Engineer: The target is a peptidyl-prolyl cis-trans isomerase from Bacteroidota, possibly a single domain of it. The binder is a nanobody, numbered sequentially along its chain.

Target sequence: MITTASGLQYKTLKEGTGDKAKSGDEVFIHETMSYRNDSLLFDSRTLPTPVKVLIGGNQAIKGVDEGLRGMQQGEIRKMIVPPALSKRSGNPTFPHPDSVLVYEVELIEIVK

Starting nanobody: DVQLQESGGGSVQAGGSLTLSCTASGLVFRLVLMGWYRQAPGKERELIATILIDGLLWYKDSVQGRFIITRDNTGDNTKSTVTLQMNRLKPEDTAVYYCNTEDYETKEDTWGQGTRVTVSS

The two are predicted to dock like this:
């Protein structure tokens, strides 16, 4: 596990290839989201198509927005998101704001 | 228990706009998805837009850029309202629109009664 200056922890589960995603990129992702006790909250693979996210666009919670940066197409990252990073600017967040969230994020495609 | 109340359907000419609303009441903090399905005559019900509990949005390609889903962000654990703004409506958008939500603990779906949208050419 790598710990960033913000307190985000992440680990590459599957390596990707190609360009690294950066602020300003639109990306398509799949994600799973769980509490630390492994209670699965959501799996985006139940949706018909991947989820689109603008990196740096205040669309993902702060921790996931940070964790997407540097990901390559095909990469899967486990992200451990502390409560301070489970927010978007100017929006309410989770109903359990003191919870640590565990994500597995797959970068499907970088769209520029 | 979670209860859903839908409103906002009606008739409009092609190119027009309508806004649908869905209010969930009850234990709304357990809802991981709130979204909209539609069912056109003779067709299967299809998911068209949803908002995830972490705020990410998903749209079916055929409505991307025309429909806007938003959720009331007041943080009230007793009610949550999801709005679907439908712009540049086409006759093929004619359908009964259903609000849907899923409880993350029970995995149980809750459906609204449906609201009819008719788009005339």
């Amino acid at each position: 596990m790598i710990t960033t200056a913000s307190g985000l922890q992440y680990k590459t589960l599957k390596e990707g290839t190609g360009d690294k995603a950066k602020s300003g990129d639109e990306v398509f992702i799949h994600e799973t989201m769980s509490y630390r006790n492994d209670s699965l909250l959501f799996d985006s693979r139940t949706l018909p198509t991947p989820v689109k996210v603008l990196i740096g666009g205040n669309q993902a919670i702060k921790g996931v927005d940070e964790g997407l940066r540097g990901m390559q197409q095909g990469e899967i990252r486990k992200m451990i998101v502390p409560p301070a990073l489970s927010k978007r600017s100017g929006n309410p967040t989770f109903p359990h704001p003191d919870s640590v969230l565990v994500y597995e994020v797959e970068l499907i495609e970088i769209v520029k | 228990d979670v209860q859903l109340q839908e409103s906002g359907g009606g008739s409009v000419q092609a190119g027009g706009s309508l806004t649908l609303s869905c209010t969930a009441s009850g234990l709304v903090f357990r809802l991981v998805l709130m979204g909209w399905y539609r069912q056109a005559p003779g067709k299967e019900r299809e998911l068209i837009a949803t908002i995830l509990i972490d705020g990410l949005l998903w749209y079916k390609d055929s409505v991307q850029g025309r429909f806007i889903i938003t959720r009331d962000n007041t943080g009230d654990n007793t009610k949550s309202t999801v709005t679907l703004q439908m712009n540049r409506l086409k006759p093929e958008d004619t359908a009964v629109y259903y609000c849907n939500t899923e409880d993350y603990e029970t995995k149980e779906d809750t459906w609204g009664q449906g609201t009819r949208v008719t788009v005339s050419s």

What is the site like?

Analyst: It spans strands and loops and is largely hydrophobic, including the target's Met33, Leu41, Phe42, Leu47, Val51 and Pro95, alongside Glu31 and Tyr103. All structures and binding effects here come from computation, not measurement.

Engineer: The first round puts valine in place of Phe29, in CDR1. Tighter, looser or the same?

Analyst: Tighter, by prediction. Phe29 rests against the target's Pro95, which valine only grazes, while the binder's Leu56 gains contact with the target's Gln59. The ring seems dispensable, though the contacts don't clearly explain the gain. Val29 joins the parent sequence.

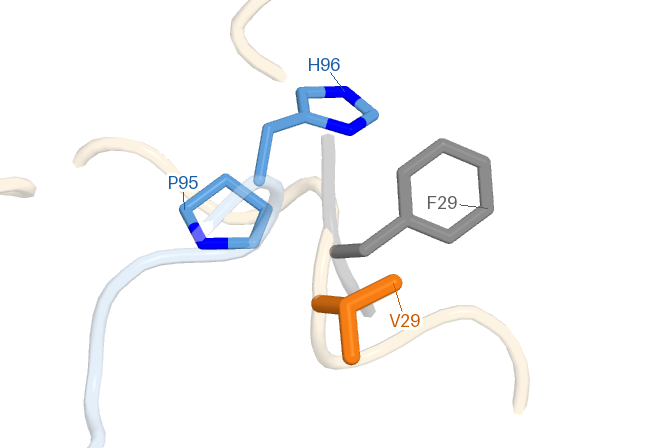
Valine in place of Phe29 near the target's Pro95 and His96, with the old side chain gray, the new one orange and target residues blue. In every panel, a dashed line is a polar contact in that particular model; some don't hold up in repeat predictions, and the text doesn't count them.

Engineer: Characterise the effect of isoleucine in place of Leu57, in CDR2, with phenylalanine in place of Tyr104, in CDR3.

Analyst: Unfavourable: predicted binding suffers. Position 57 stays marginal. Tyr104 meets the target's Tyr35, Leu41 and Pro95, but phenylalanine keeps only Leu41, and CDR2 loses some packing. Either substitution could be responsible, and neither is kept.

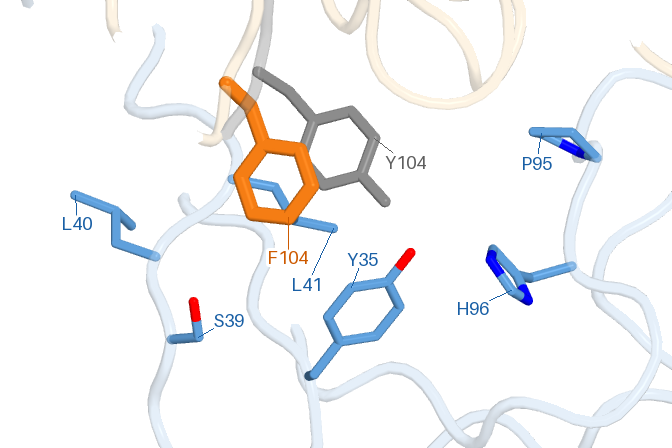
Phenylalanine in place of Tyr104, with the target's Tyr35, Leu41 and Pro95.

Engineer: What would you expect from tyrosine in place of Asp54 and asparagine in place of Leu56, both in CDR2?

Analyst: Probably much weaker binding. Asp54 hydrogen-bonds to the target's Tyr103, and Leu56 lies against its Val51, Val53, Gln59 and Ala60. The variant docks differently, with both new residues over by the target's Leu41. Losing a polar anchor and a hydrophobic one together may undo the original fit. The parent stays.

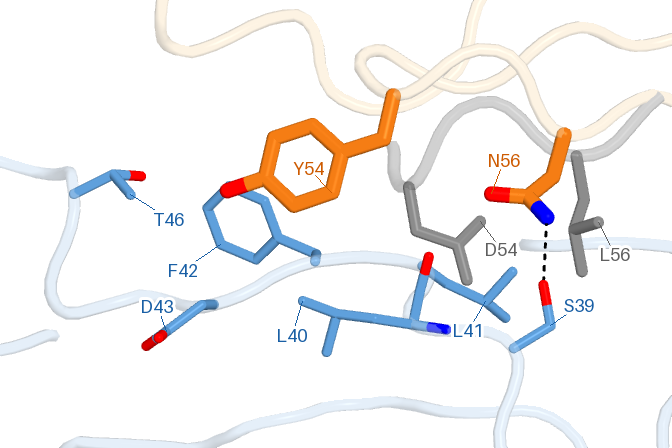
Tyrosine in place of Asp54 and asparagine in place of Leu56 near the target's Ser39, Leu41 and Phe42, with the old binder laid onto the new pose.

Engineer: Tighter or looser with lysine in place of Glu102 and phenylalanine in place of Tyr104, both in CDR3?

Analyst: Tighter, as modelled. Neither residue at 102 holds a steady contact, and Phe104 trades tyrosine's packing for a light touch on the target's Leu41. The binder's Leu31 gains the target's Pro95. The charge reversal might help at a distance, but it isn't isolated. Both substitutions carry forward.

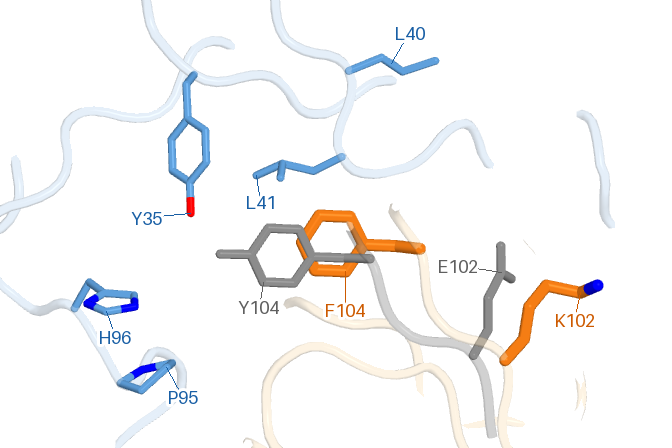
Phenylalanine in place of Tyr104 and lysine in place of Glu102, with the target's Tyr35, Leu41 and Pro95.

Engineer: Is isoleucine in place of Leu56 bad news for binding?

Analyst: Yes, binding is predicted to suffer. Isoleucine keeps the target's Val51, Val53 and Ala60 but misses Gln59, and the binder's Arg30 and Leu31 come off the target's Pro95. Branching nearer the backbone probably suits this patch less well. Leucine stays.

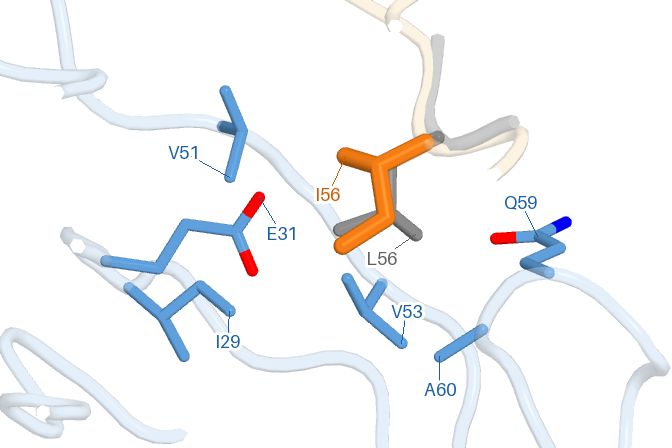
Isoleucine in place of Leu56, with the target's Val51, Val53, Gln59 and Ala60.

Engineer: How does phenylalanine in place of Leu31, with methionine in place of Leu33, both in CDR1, fare against the parent sequence?

Analyst: It is predicted to fare better. Position 31 gives up the target's Pro95 and has no steady partner. Methionine keeps leucine's contact with the target's Phe42 and also reaches its Leu47. A longer, flexible side chain plausibly suits that hydrophobic surface, though the credit can't be divided. Both are kept.

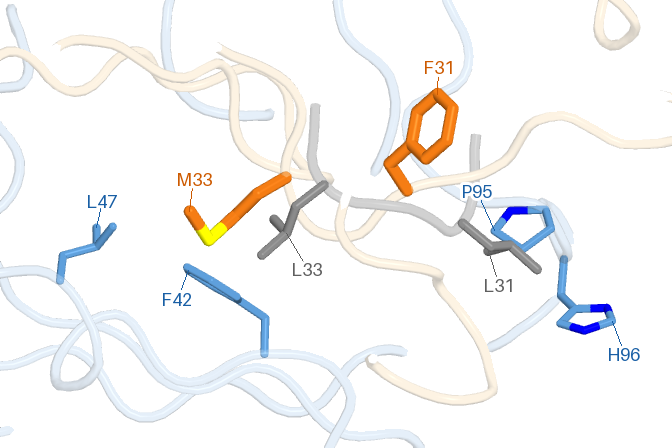
Methionine in place of Leu33 and phenylalanine in place of Leu31, with the target's Phe42, Leu47 and Pro95.

Engineer: Your verdict on leucine in place of both Thr50 and Gly55, in CDR2?

Analyst: Looser, by prediction. Position 50 still only skims the target's Leu47. Leu55 packs against the target's Arg88 and hydrogen-bonds to it through the backbone, where glycine hardly engages. But contacts with the target's Phe42, Leu47 and Pro95 are lost elsewhere, perhaps because the loop needs glycine's flexibility. The parent stays.

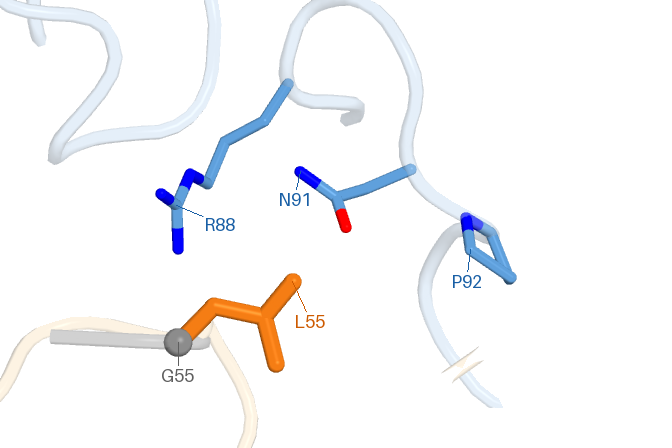
Leucine in place of Gly55, with the target's Arg88, Asn91 and Pro92.

Engineer: Characterise tryptophan in place of Leu56.

Analyst: Strongly unfavourable for predicted binding. Tryptophan loses the target's Gln59 but spreads onto its Ile29, Glu31 and Val64, while the binder's Arg30 leaves the target's Pro95. Touching more isn't fitting better: the ring is probably too bulky here. Leucine stays.

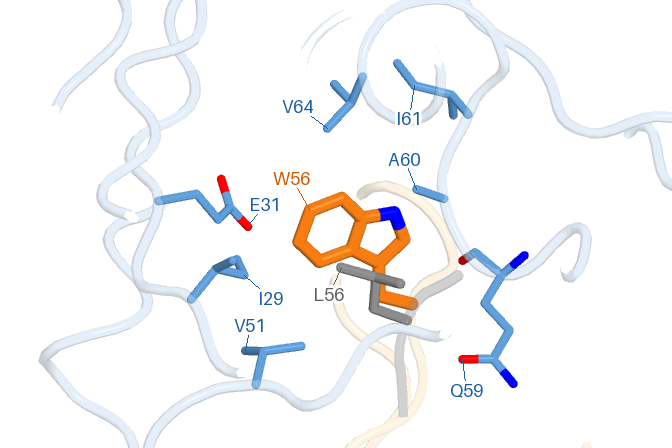
Tryptophan in place of Leu56, with the target's Ile29, Glu31, Val51 and Val64.

Engineer: What would you expect from leucine in place of Val32, in CDR1, and tyrosine in place of Leu52, in CDR2?

Analyst: Probably much weaker binding. Leu32 firms up a faint contact with the target's Leu41. Tyr52 keeps the target's Phe42 and Leu47 but loses Val51, and the binder's Met33 and Ile53 both leave Phe42. The ring may crowd its neighbours off that surface. Neither is kept.

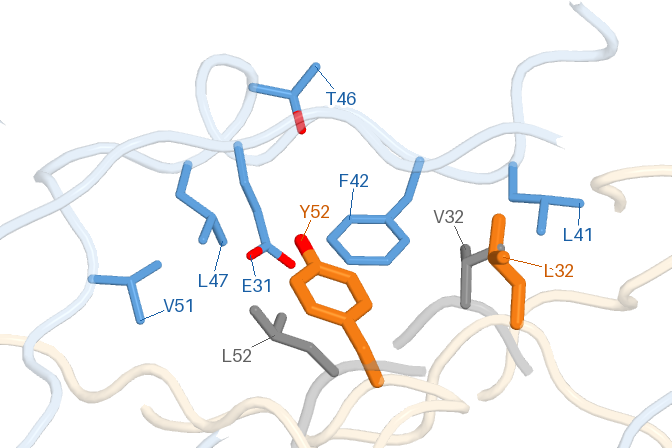
Tyrosine in place of Leu52 and leucine in place of Val32, with the target's Leu41, Phe42, Leu47 and Val51.

Engineer: Tighter or looser with phenylalanine in place of Leu52 and arginine in place of Phe104?

Analyst: Looser, as modelled. Phe52 also loses the target's Val51, and the binder's Met33 again leaves the target's Phe42. In the current parent, Phe104 meets the target's Leu41 and Pro95, whereas arginine keeps only Leu41. Both substitutions give up hydrophobic packing, so either may contribute. The parent stays.

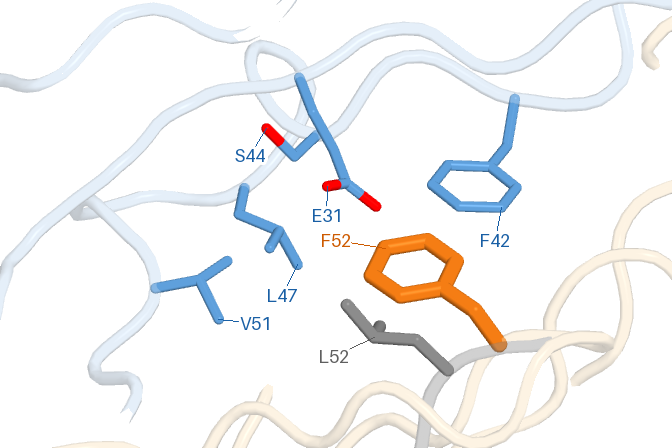
Phenylalanine in place of Leu52, with the target's Phe42, Leu47 and Val51.

Engineer: Is valine in place of Ile53, with phenylalanine in place of Asp54, bad news?

Analyst: Yes, predicted binding drops. Ile53 sits against the target's Met33 and Phe42, while the shorter valine only brushes Met33 and Phe94. Phe54 finds hydrophobic partners, including the target's Ile61 and Leu101, but cannot make aspartate's hydrogen bond to Tyr103. Either loss could matter, and neither substitution is kept.

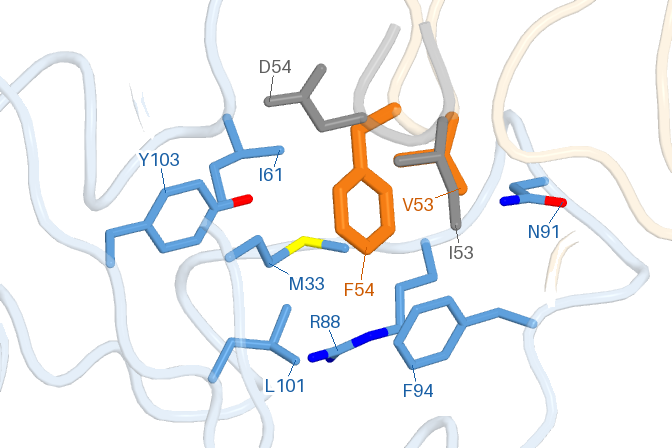
Phenylalanine in place of Asp54 and valine in place of Ile53, with the target's Met33, Ile61, Phe94 and Tyr103.

Engineer: How does isoleucine in place of Leu57, with arginine in place of Phe104, compare with the parent sequence?

Analyst: It is predicted to fare worse. Position 57 remains peripheral. Arg104 hydrogen-bonds to the target's Ser39 and keeps Leu41, but loses Pro95, and CDR2 sheds some packing. The new polar bond apparently doesn't offset the pair's costs. The parent stays.

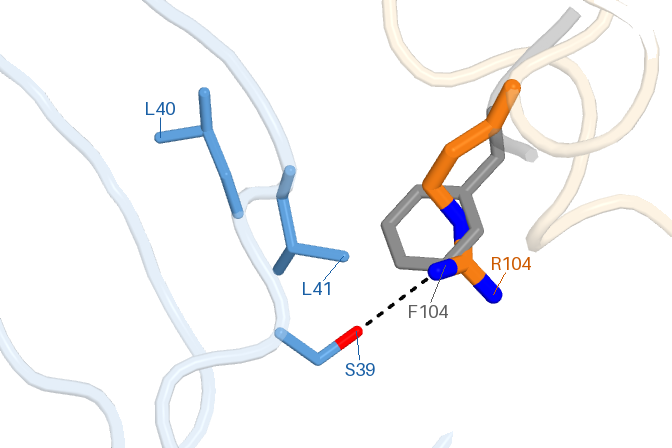
Arginine in place of Phe104 near the target's Ser39, Leu40 and Leu41, with the old binder laid onto the new pose.

Engineer: Your verdict on tyrosine in place of Ile53?

Analyst: Looser, by prediction. Tyrosine meets the same target residues, Met33 and Phe42, and the binder's Gly55 even gains a backbone hydrogen bond to the target's Arg88. The contacts don't explain the drop. Isoleucine stays.

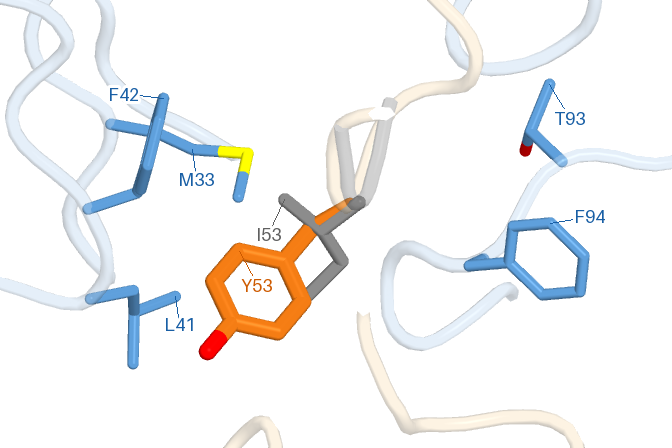
Tyrosine in place of Ile53, with the target's Met33, Phe42 and Phe94.

Engineer: Characterise glycine in place of Tyr59, in CDR2.

Analyst: Unfavourable: computed binding suffers. Tyrosine only grazes the target's Thr49, and glycine has no lasting contact. The bond to the target's Arg88 reappears, while the binder's Arg30 loses the target's Pro95. Tyr59 may support the nanobody's own structure, and it stays.

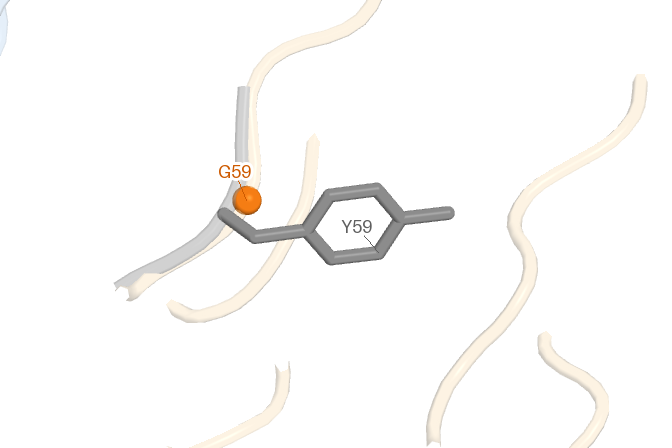
Glycine in place of Tyr59, with no target residue close enough to be drawn.

Engineer: What would you expect from tyrosine in place of Asp54 on its own?

Analyst: Probably much weaker binding. Tyrosine removes the like-charge pairing with the target's Glu31 and lies against its Met33 and Ile61. But the hydrogen bond to Tyr103 goes, and the binder's Leu56 slips off the target's Val53 and Gln59. Aspartate's small size and hydrogen bond seem to outweigh any repulsion, so it stays.

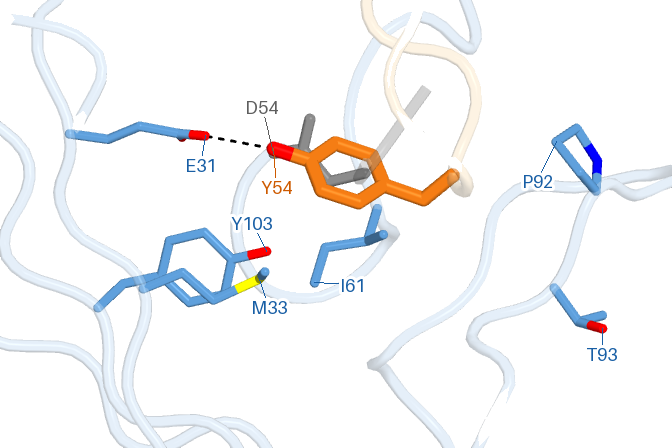
Tyrosine in place of Asp54, with the target's Glu31, Met33, Ile61 and Tyr103.

Engineer: Tighter or looser with leucine in place of Phe104?

Analyst: Neither, really: predicted binding is about the same. Leucine loses the target's Pro95 and only lightly touches its Leu41 and Phe42, which suggests the ring's packing isn't essential. The parent stays.

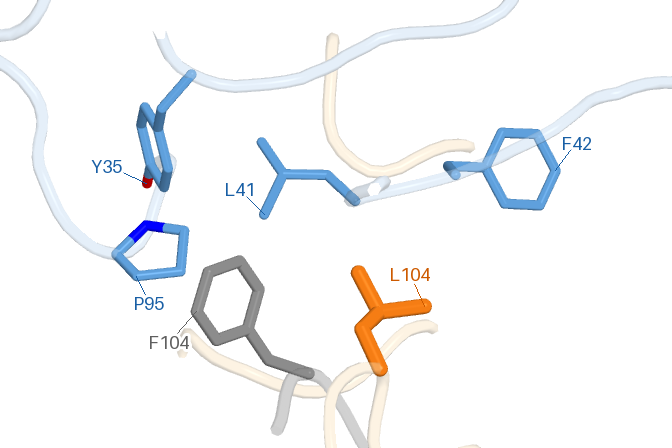
Leucine in place of Phe104, with the target's Leu41, Phe42 and Pro95.

Engineer: Which design is best overall?

Analyst: The one carrying Val29, Phe31, Met33, Lys102 and Phe104. It is predicted to bind far better than the start, with a confidently modelled interface.

Final sequence: DVQLQESGGGSVQAGGSLTLSCTASGLVVRFVMMGWYRQAPGKERELIATILIDGLLWYKDSVQGRFIITRDNTGDNTKSTVTLQMNRLKPEDTAVYYCNTKDFETKEDTWGQGTRVTVSS

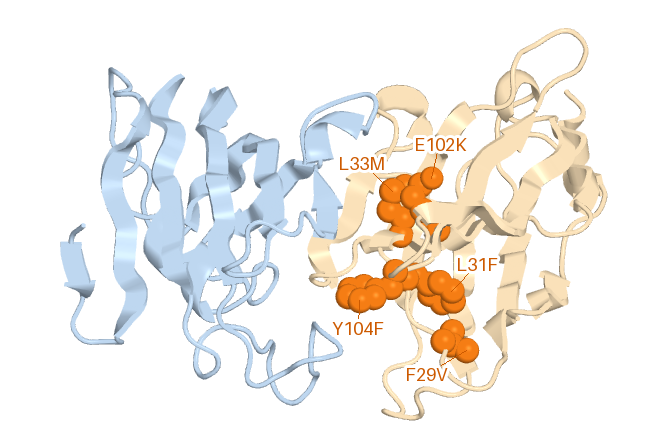
The whole final complex, with the target pale blue, the binder pale orange and side chains that differ from the start as orange spheres.

Engineer: So what does this target want from a binder?

Analyst: The predictions favor an interface carried mainly by CDR2, with medium-sized aliphatic side chains. That means Leu52 against the target's Phe42, Leu47 and Val51, Ile53 against its Met33 and Phe42, and Leu56 against its Val51, Val53, Gln59 and Ala60. Small, polar Asp54 hydrogen-bonds to the target's Tyr103. Trp58, never varied, covers the target's Leu47, Pro48 and Val51 and hydrogen-bonds to its Thr49.

Around that core, they favor a flexible hydrophobic residue like methionine at binder position 33, valine over phenylalanine at 29, and phenylalanine or leucine at 104. The binder's Arg30 rests on the target's Pro95, a contact many poorer variants lose.

They argue against aromatic rings at binder positions 53, 54 and 56, isoleucine at 56 and glycine at 59. Rings at 52, leucine at 55 and arginine at 104 also look unfavourable, though they appear only in pairs. Above all, avoid adding bulk that gains new contacts while disturbing the existing CDR2 fit.